# Minibinder variants against a DUF1890 domain protein

The binder covered a largely helical surface of a DUF1890 domain-containing protein from Methanomicrobiales. Small and nonpolar side chains lined its middle, with two tyrosines at one edge and a loop bearing histidine and asparagine at another. All structures and binding effects were computed, not measured.

Target sequence: MPEEPTQRVAVLVMGCPKVPVQTSLVLYLSNRMKKAGIRTIIAGTPSARQLIRVADPDGHYTMEMKDLDATIAALAKGDLTVTESYVFVHNDAGVSYAATMQSLTNQPVMAIIFGEEAEQIAQEITFPCTVIAEPATHNPMSLKNRLEEAAPWDA

Starting binder: SLILKAFEQFEKYVLENIESGGYILYIDFQLYFMFKGGDDLSDEEDDKKYDKEFKKFLKQFKKQFPDFKLDFDLDN

Computed backbone of the complex, before any changes:
């Protein structure tokens, strides 16, 4: 029987970016998790991963970065196990990714919902999930403050 | 509002010119505020300060990236 895990493994999920605030929030969360000693995996679409690479070429804020679809496949096969998921959401595809992470991992999921329609999108979350939603476009500070209040790296 | 319209034009420019250095400057600007802003400022003070500094950032960005054009004046 598997032993109680001694290390947290967080996966940060990014879909295709609509506004760059996703990149900065992902880097912020990734850095806070990294500094807390949590193994952190950024799972993103090719375009979202490229935006991270350009912004953080030396990996100052990041640890591991993987293709989103490949990560989901590895979770489904049992080749990867994580303790928590943080899903960045600005559309229906993001809601679907959050539902997928809950179903595949049966571990805590936080949906971090941004964009002008964030409150409407939050109403689509009908499965077990912590929801943080702000209509963040150019200004990430309201969402950052919600993340800092939740302080998931301290849990 | 004018700041949101300015942002839309700015966002298009940086995403179409990702290798020009402007995108990195924008992300660094945002990270500066996110890592600094946790030092006992209220949420409302953080939001107002960010928007004020974002307008200053856009003015400096226009000087550094002359191909970036806004259709209107942010000072009004």
């Amino acid at each position: 029987m598997p032993e109680e895990p001694t290390q947290r493994v967080a996966v940060l999920v990014m879909g295709c970016p609509k506004v760059p605030v996703q990149t900065s929030l992902v880097l912020y969360l990734s850095n806070r998790m990294k500094k807390a000693g949590i193994r952190t995996i950024i799972a993103g679409t090719p375009s979202a991963r490229q935006l991270i690479r350009v912004a953080d070429p030396d990996g100052h804020y990041t640890m591991e970065m993987k293709d989103l679809d490949a990560t989901i496949a590895a979770l489904a096969k049992g080749d990867l196990t994580v303790t928590e998921s943080y899903v960045f959401v600005h559309n229906d595809a993001g809601v679907s990714y959050a539902a997928t992470m809950q179903s595949l991992t049966n571990q805590p999921v936080m949906a971090i919902i941004f964009g002008e329609e964030a409150e409407q999108i939050a109403q689509e979350i009908t499965f077990p999930c912590t929801v943080i939603a702000e209509p963040a476009t150019h200004n990430p500070m309201s969402l950052k403050n919600r993340l800092e209040e939740a302080a998931p790296w301290d849990a | 509002s004018l700041i949101l319209k300015a942002f839309e034009q700015f966002e298009k420019y940086v995403l179409e010119n990702i290798e020009s250095g402007g995108y990195i400057l924008y992300i660094d600007f945002q990270l500066y505020f996110m890592f600094k802003g946790g030092d006992d400022l209220s949420d409302e003070e953080d939001d107002k300060k960010y928007d004020k500094e974002f307008k200053k950032f856009l003015k400096q960005f226009k000087k550094q990236f002359p191909d970036f054009k806004l259709d209107f004046d942010l000072d009004n």

The binder's second helix lay across target T23, S24, Y28 and A55. Its first helix reached target P20, L51 and H138, and its third followed target H138 to N145. Each step mutated the template, meaning the best design so far. Mutated residues belong to the binder, and the partners they contact belong to the target.

## 1. M34->W + Y50->S

The modelled interface deteriorated sharply, leaving no reliable pose. M34 had nestled among target S24, Y28, P140 and K144, while Y50 had hydrogen-bonded to the H138 backbone. Tryptophan may have crowded the first site, and serine was probably too short for the second.

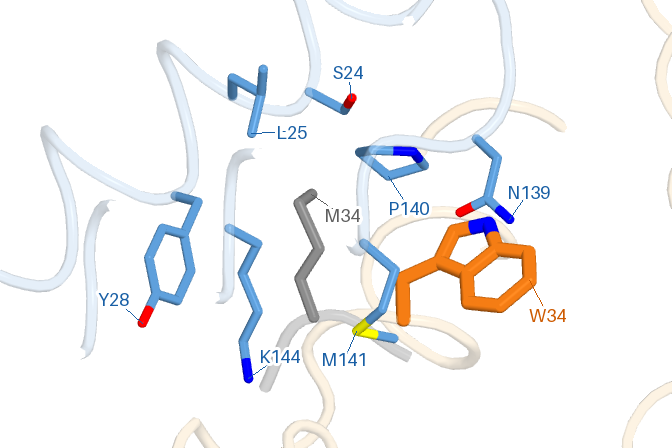
M34->W beside target Y28, P140 and K144, with the old side chain gray, the new one orange and target residues blue. Dashes in these pictures mark polar contacts in a single prediction; the text counts only contacts that most of the models share.

## 2. F7->N + F35->E

This variant was predicted to bind worse. N7 lost the phenylalanine's contacts with target V19, T137 and H138. E35 hydrogen-bonded to Y61 but left Y28 and N31, and the binder shifted. The new bond apparently could not replace the lost aromatic packing.

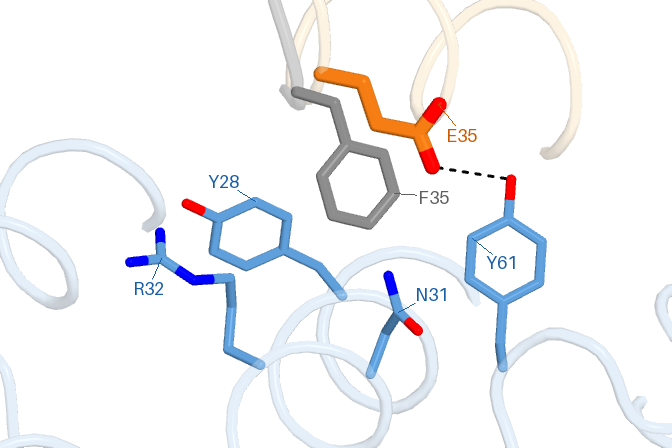
F35->E near target Y28, N31 and Y61.

## 3. Q9->E + M34->L + D51->I

The modelled interface improved, and this variant became the template. Position 9 stayed off the target, and L34 kept methionine's partners. I51 gave up hydrogen bonds to target H138 and N139, which now bonded to binder E11 and D47, respectively. That exchange may have helped, but no single mutation could be credited.

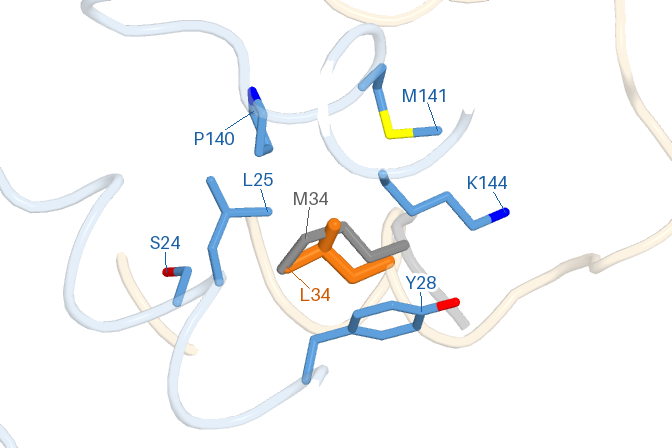
M34->L among target S24, Y28, P140 and K144.

## 4. S42->Y + D46->Q

Predicted binding was far worse, and the binder could not be placed confidently. D46 had touched target M141 and hydrogen-bonded to N145, while loop residue S42 had no lasting partner. These contacts did not explain so large a loss.

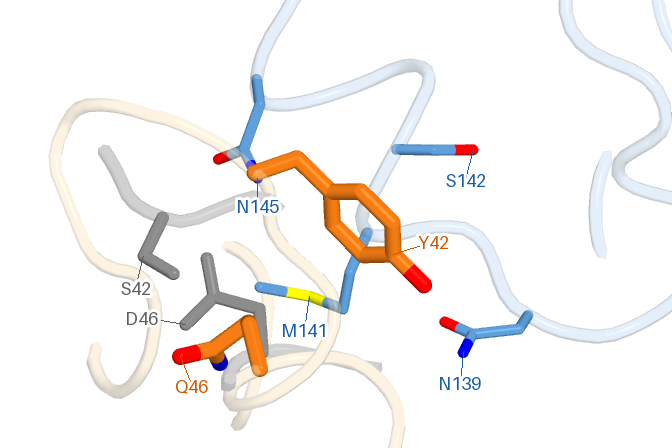
S42->Y + D46->Q, overlaid on the template's pose, near target M141 and N145.

## 5. E8->R + E11->Q

The pair was predicted to bind much worse, with no dependable pose. Arginine should have eased the repulsion between binder E8 and target E116. However, E11 had packed against P20 and hydrogen-bonded to H138, and a neutral amide may have suited that histidine less well.

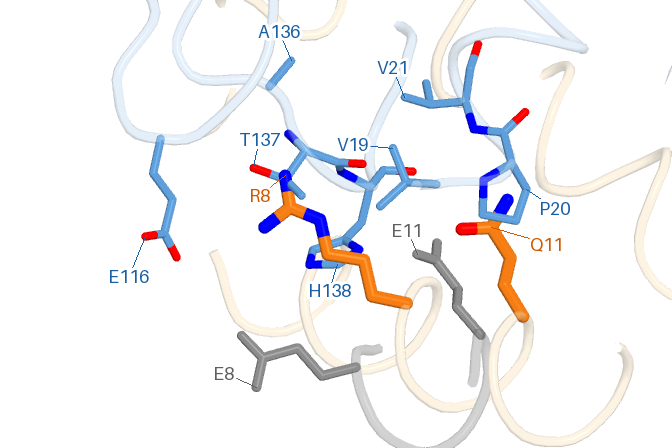
E8->R + E11->Q, overlaid on the template's pose, near target P20, E116 and H138.

## 6. I27->V + Y50->W

The modelled interface deteriorated greatly, and its geometry became uncertain. I27 had rested on target T23 and A55, where valine would fill less space. Tryptophan removed the tyrosine hydroxyl near the H138 backbone, although its ring NH can also donate a hydrogen bond.

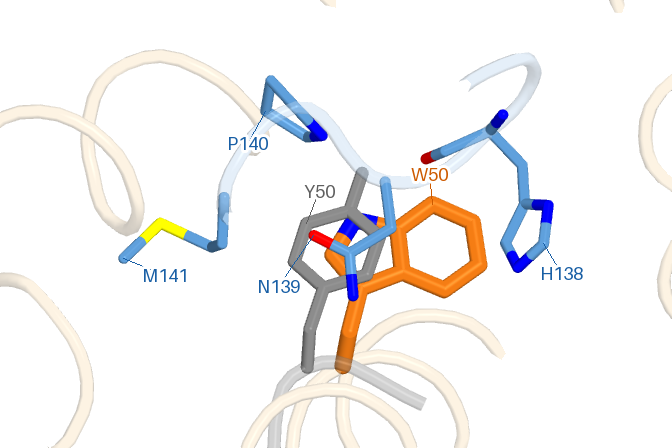
Y50->W beside target H138, N139 and P140.

## 7. Y23->L + I24->L

With two leucines, the design was predicted to bind far worse and lacked a credible pose. Y23 had covered target L51, V54 and A55 and hydrogen-bonded to the L51 backbone, while I24 had touched V54. Leucine offered neither tyrosine's broad ring nor its hydroxyl.

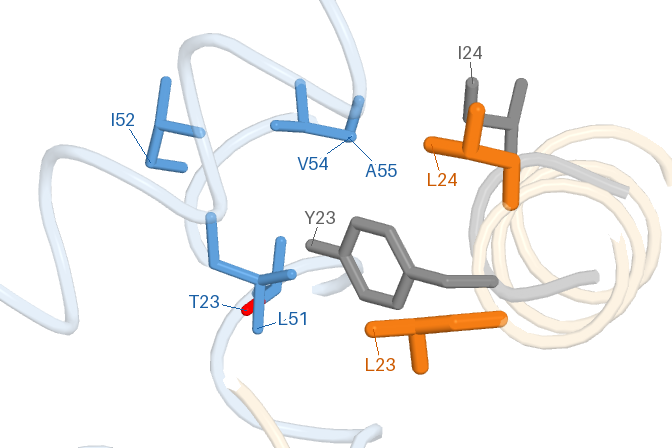
Y23->L + I24->L near target L51, V54 and A55.

## 8. F7->Y + L34->M

Predicted binding was better, and both mutations were carried forward. Y7 still lay against target H138, and the restored M34 kept leucine's partners. Elsewhere, binder I27 reached P20, Q30 reached P140 and L31 reached Y28, suggesting that the second helix sat more snugly.

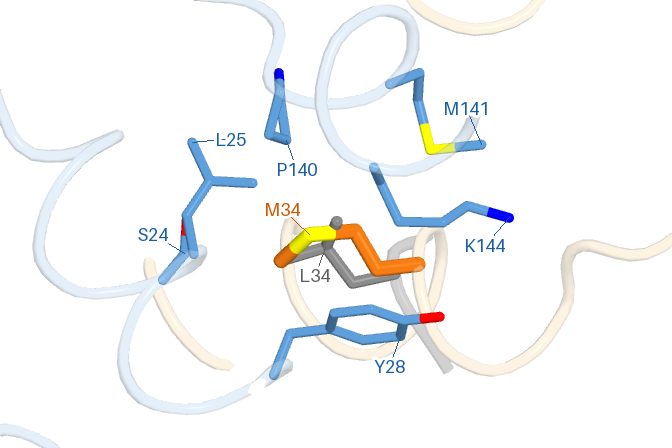
L34->M among target S24, Y28, P140 and K144.

## 9. Y7->L + Y23->F + I27->S

The modelled interface deteriorated severely, with no trustworthy placement. The mutations removed the ring against target H138, the hydroxyl bonded to T23, and the nonpolar bulk over P20, T23, S24 and A55. Any of these losses could have contributed.

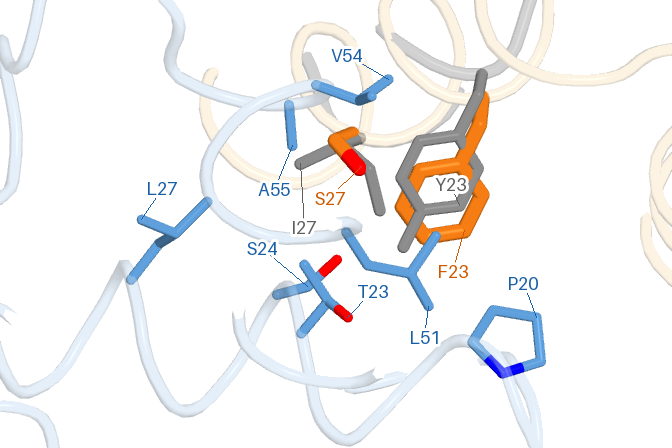
Y23->F + I27->S near target P20, T23, L51 and A55.

## 10. I27->L + Y50->F

This combination was predicted to bind far worse, and no convincing pose emerged. Leucine matches isoleucine in size but branches differently, perhaps fitting poorly against target T23 and S24. Phenylalanine kept the ring at position 50 but could not donate a bond to the H138 backbone.

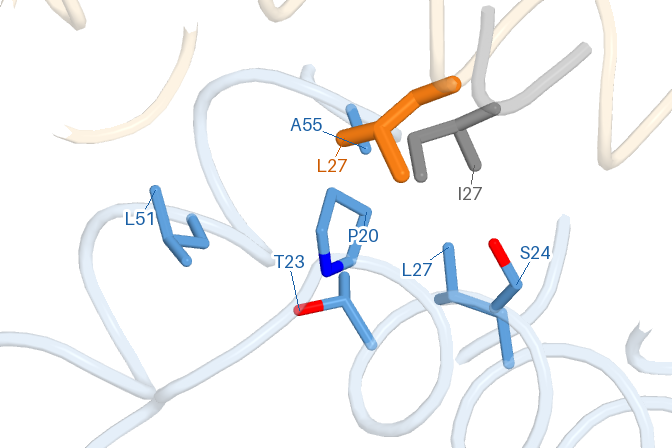
I27->L beside target P20, T23, S24 and A55.

## 11. Y23->V + I27->L + Y50->S

Predicted binding was again much worse, with the pose unresolved. The two tyrosines had bonded to target T23 and the H138 backbone, on separate sides of the site. Their short replacements probably reached neither, while leucine altered the packing between them.

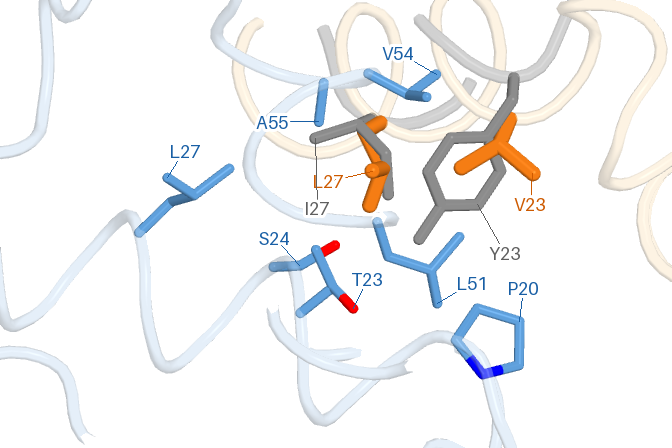
Y23->V + I27->L near target T23, S24, L51 and A55.

## 12. I24->K + D46->Q

The modelled interface improved, giving a new template. K24 retained contacts with target A55 and P57, plausibly through its hydrocarbon stem. Q46 kept the N145 hydrogen bond and also reached M141, while binder M34 gained M141 packing and a bond from its backbone to K144. Since D46->Q was tolerated here, S42->Y became the likelier cause of the loss in step 4.

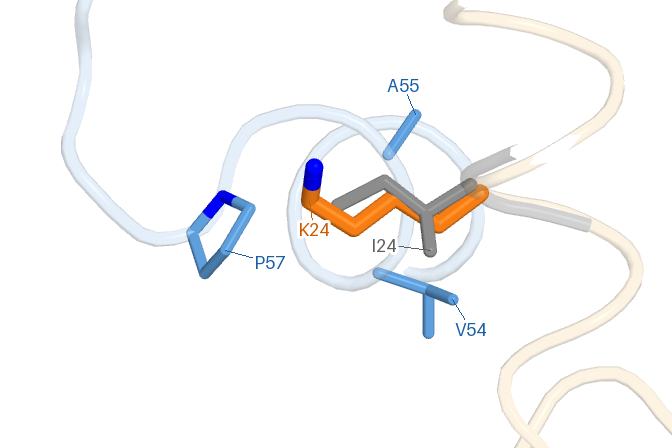
I24->K beside target V54, A55 and P57.

## 13. M34->L + Y50->W

Predicted binding was essentially unchanged, so the template stayed. L34 preserved the packing but lost the backbone bond to target K144. W50 maintained the H138 backbone bond and added contact with M141. This tolerance suggested that I27->V had been the main liability in step 6.

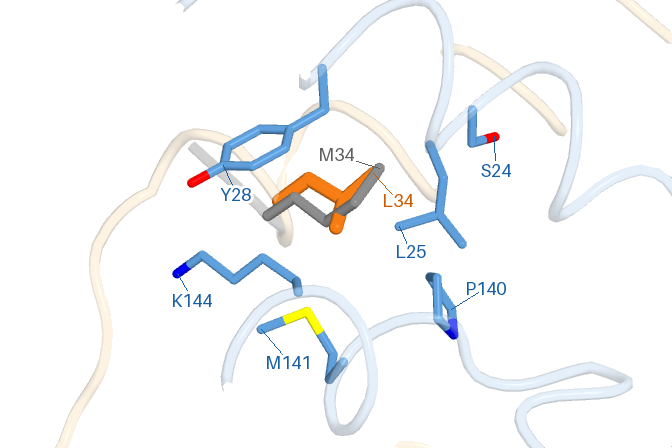
M34->L among target Y28, P140, M141 and K144.

## 14. L31->I + M34->W

Here the modelled interface deteriorated. I31 touched only target Y61, losing S24, L27 and Y28. W34 reached target L27 but let go of P140 and M141 and lost the K144 bond. The new shapes seemed to bridge the target's helices less well.

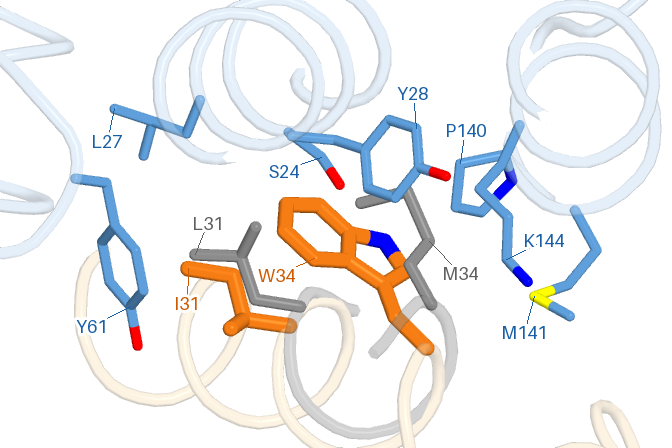
L31->I + M34->W near target L27, Y28, Y61 and P140.

## 15. Y23->I + Y50->T

The variant was predicted to bind far worse and had no well-defined pose. Y23 had met target P20, T23 and L51, and Y50 had covered N139 and P140. Short, branched side chains probably reproduced neither that packing nor the tyrosines' hydrogen bonds.

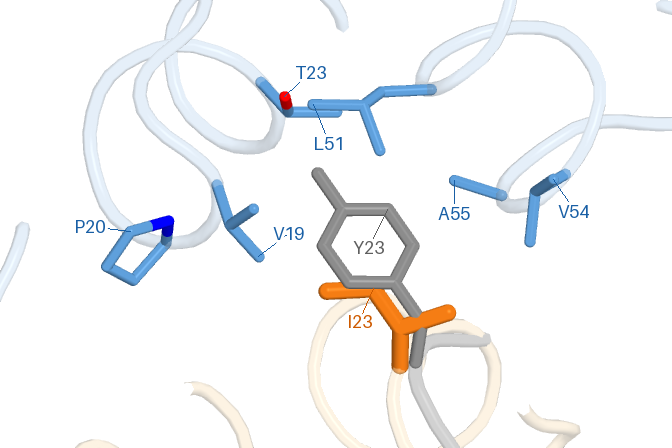
Y23->I beside target P20, T23 and L51.

## 16. E11->Q + E19->N + Y50->T

A large deterioration of the modelled interface followed. Q11 left target P20 and H138 and only grazed P17. N19 lost the bond to target Q50, and T50 retained only N139. Each mutation cost a hydrogen bond, so their effects could not be separated.

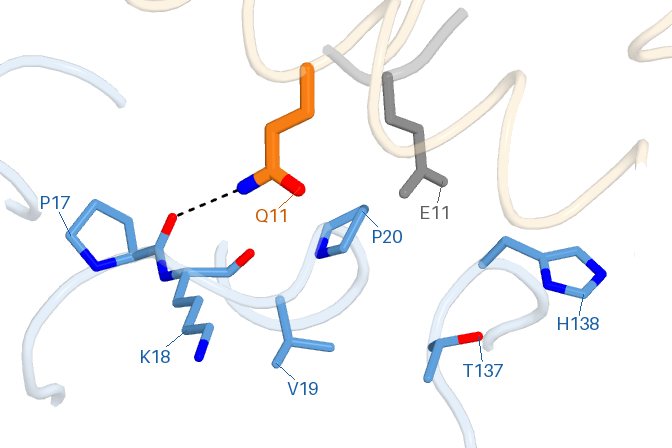
E11->Q near target P17, P20 and H138.

## 17. E11->I + I27->V + Y50->F

Binding was predicted to be much worse. I11 still touched target P20, and F50 lay along H138, N139 and P140, but neither hydrogen-bonded to H138. V27 lost P20 and T23. Nonpolar contact seemed a poor substitute for those bonds, though the smaller valine may also have mattered.

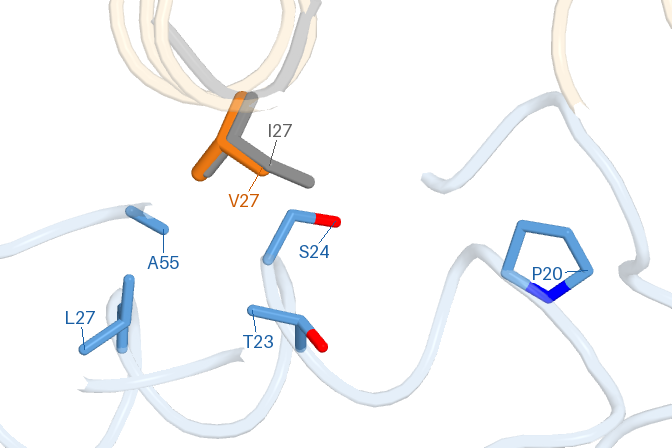
I27->V beside target P20, T23, S24 and A55.

## 18. E11->W + K24->R + Q30->L

The modelled interface deteriorated markedly. W11 traded target H138 for a bond to the K18 backbone, and R24 kept lysine's partners. L30 still touched S24 and P140 but lost glutamine's bonds to S24 and the H138 backbone, possibly leaving buried polar groups unsatisfied.

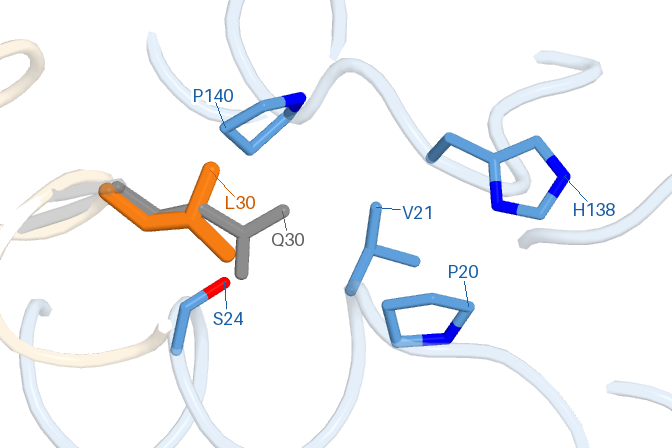
Q30->L near target S24, H138 and P140.

## 19. E11->L + M34->L

This pair was predicted to bind far worse. L11 kept target P20 but lost H138, while L34 exchanged M141 for L25 and lost the K144 bond. Because leucine had been tolerated at position 34, removing the glutamate was the likelier cause.

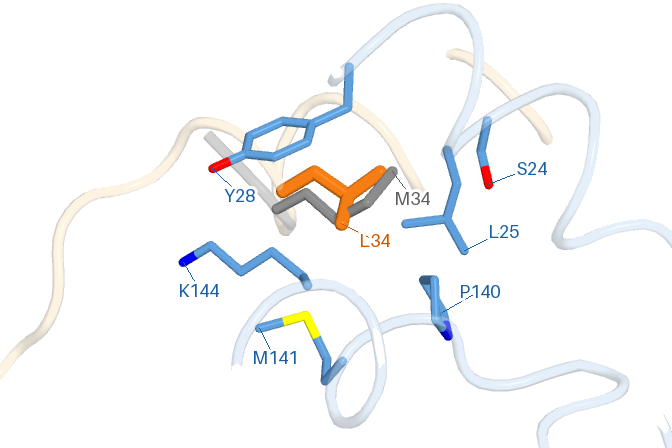
M34->L among target S24, L25, Y28 and K144.

## The best design and what the target favored

The design from step 12 ranked highest: SLILKAYEEFEKYVLENIESGGYKLYIDFQLYFMFKGGDDLSDEEQDKKYIKEFKKFLKQFKKQFPDFKLDFDLDN

It differed from the start by F7->Y + Q9->E + I24->K + D46->Q + D51->I and was predicted to bind far better, with a confidently modelled interface.

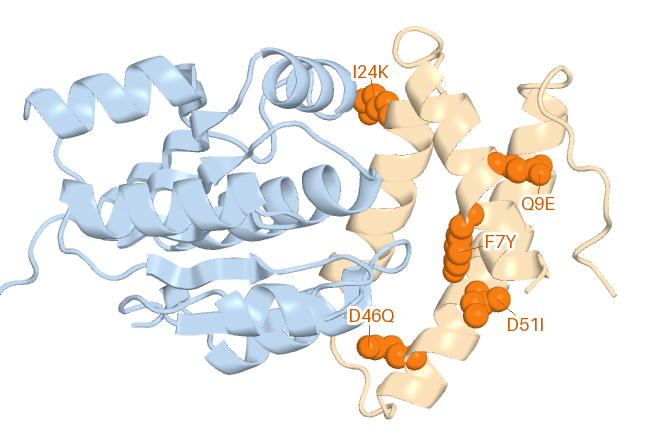
The final complex, with the target pale blue, the binder pale orange and side chains that differ from the start as orange spheres.

The predictions favored a closely fitted, largely nonpolar face on the binder's second helix. This meant I27 over target P20 and A55, L31 and F35 against Y28 and Y61, and methionine or leucine at position 34 beside P140.

They also favored hydrogen bonds around that face: binder E11 to target H138, Y23 to T23, and Q30 to S24 and the H138 backbone. Binder position 50 suited an aromatic donor to that same backbone, either tyrosine or, in one variant, tryptophan. The rim accommodated binder K24 and Q46.

The predictions argued against replacing binder E11, Y23 or I27, placing tryptophan at 34, or using phenylalanine or a small residue at 50. Variants with tyrosine at 42, leucine at 30, isoleucine at 31, or asparagine at 7 with glutamate at 35 also fared poorly. Because every step combined mutations, these preferences for individual positions remained inferences.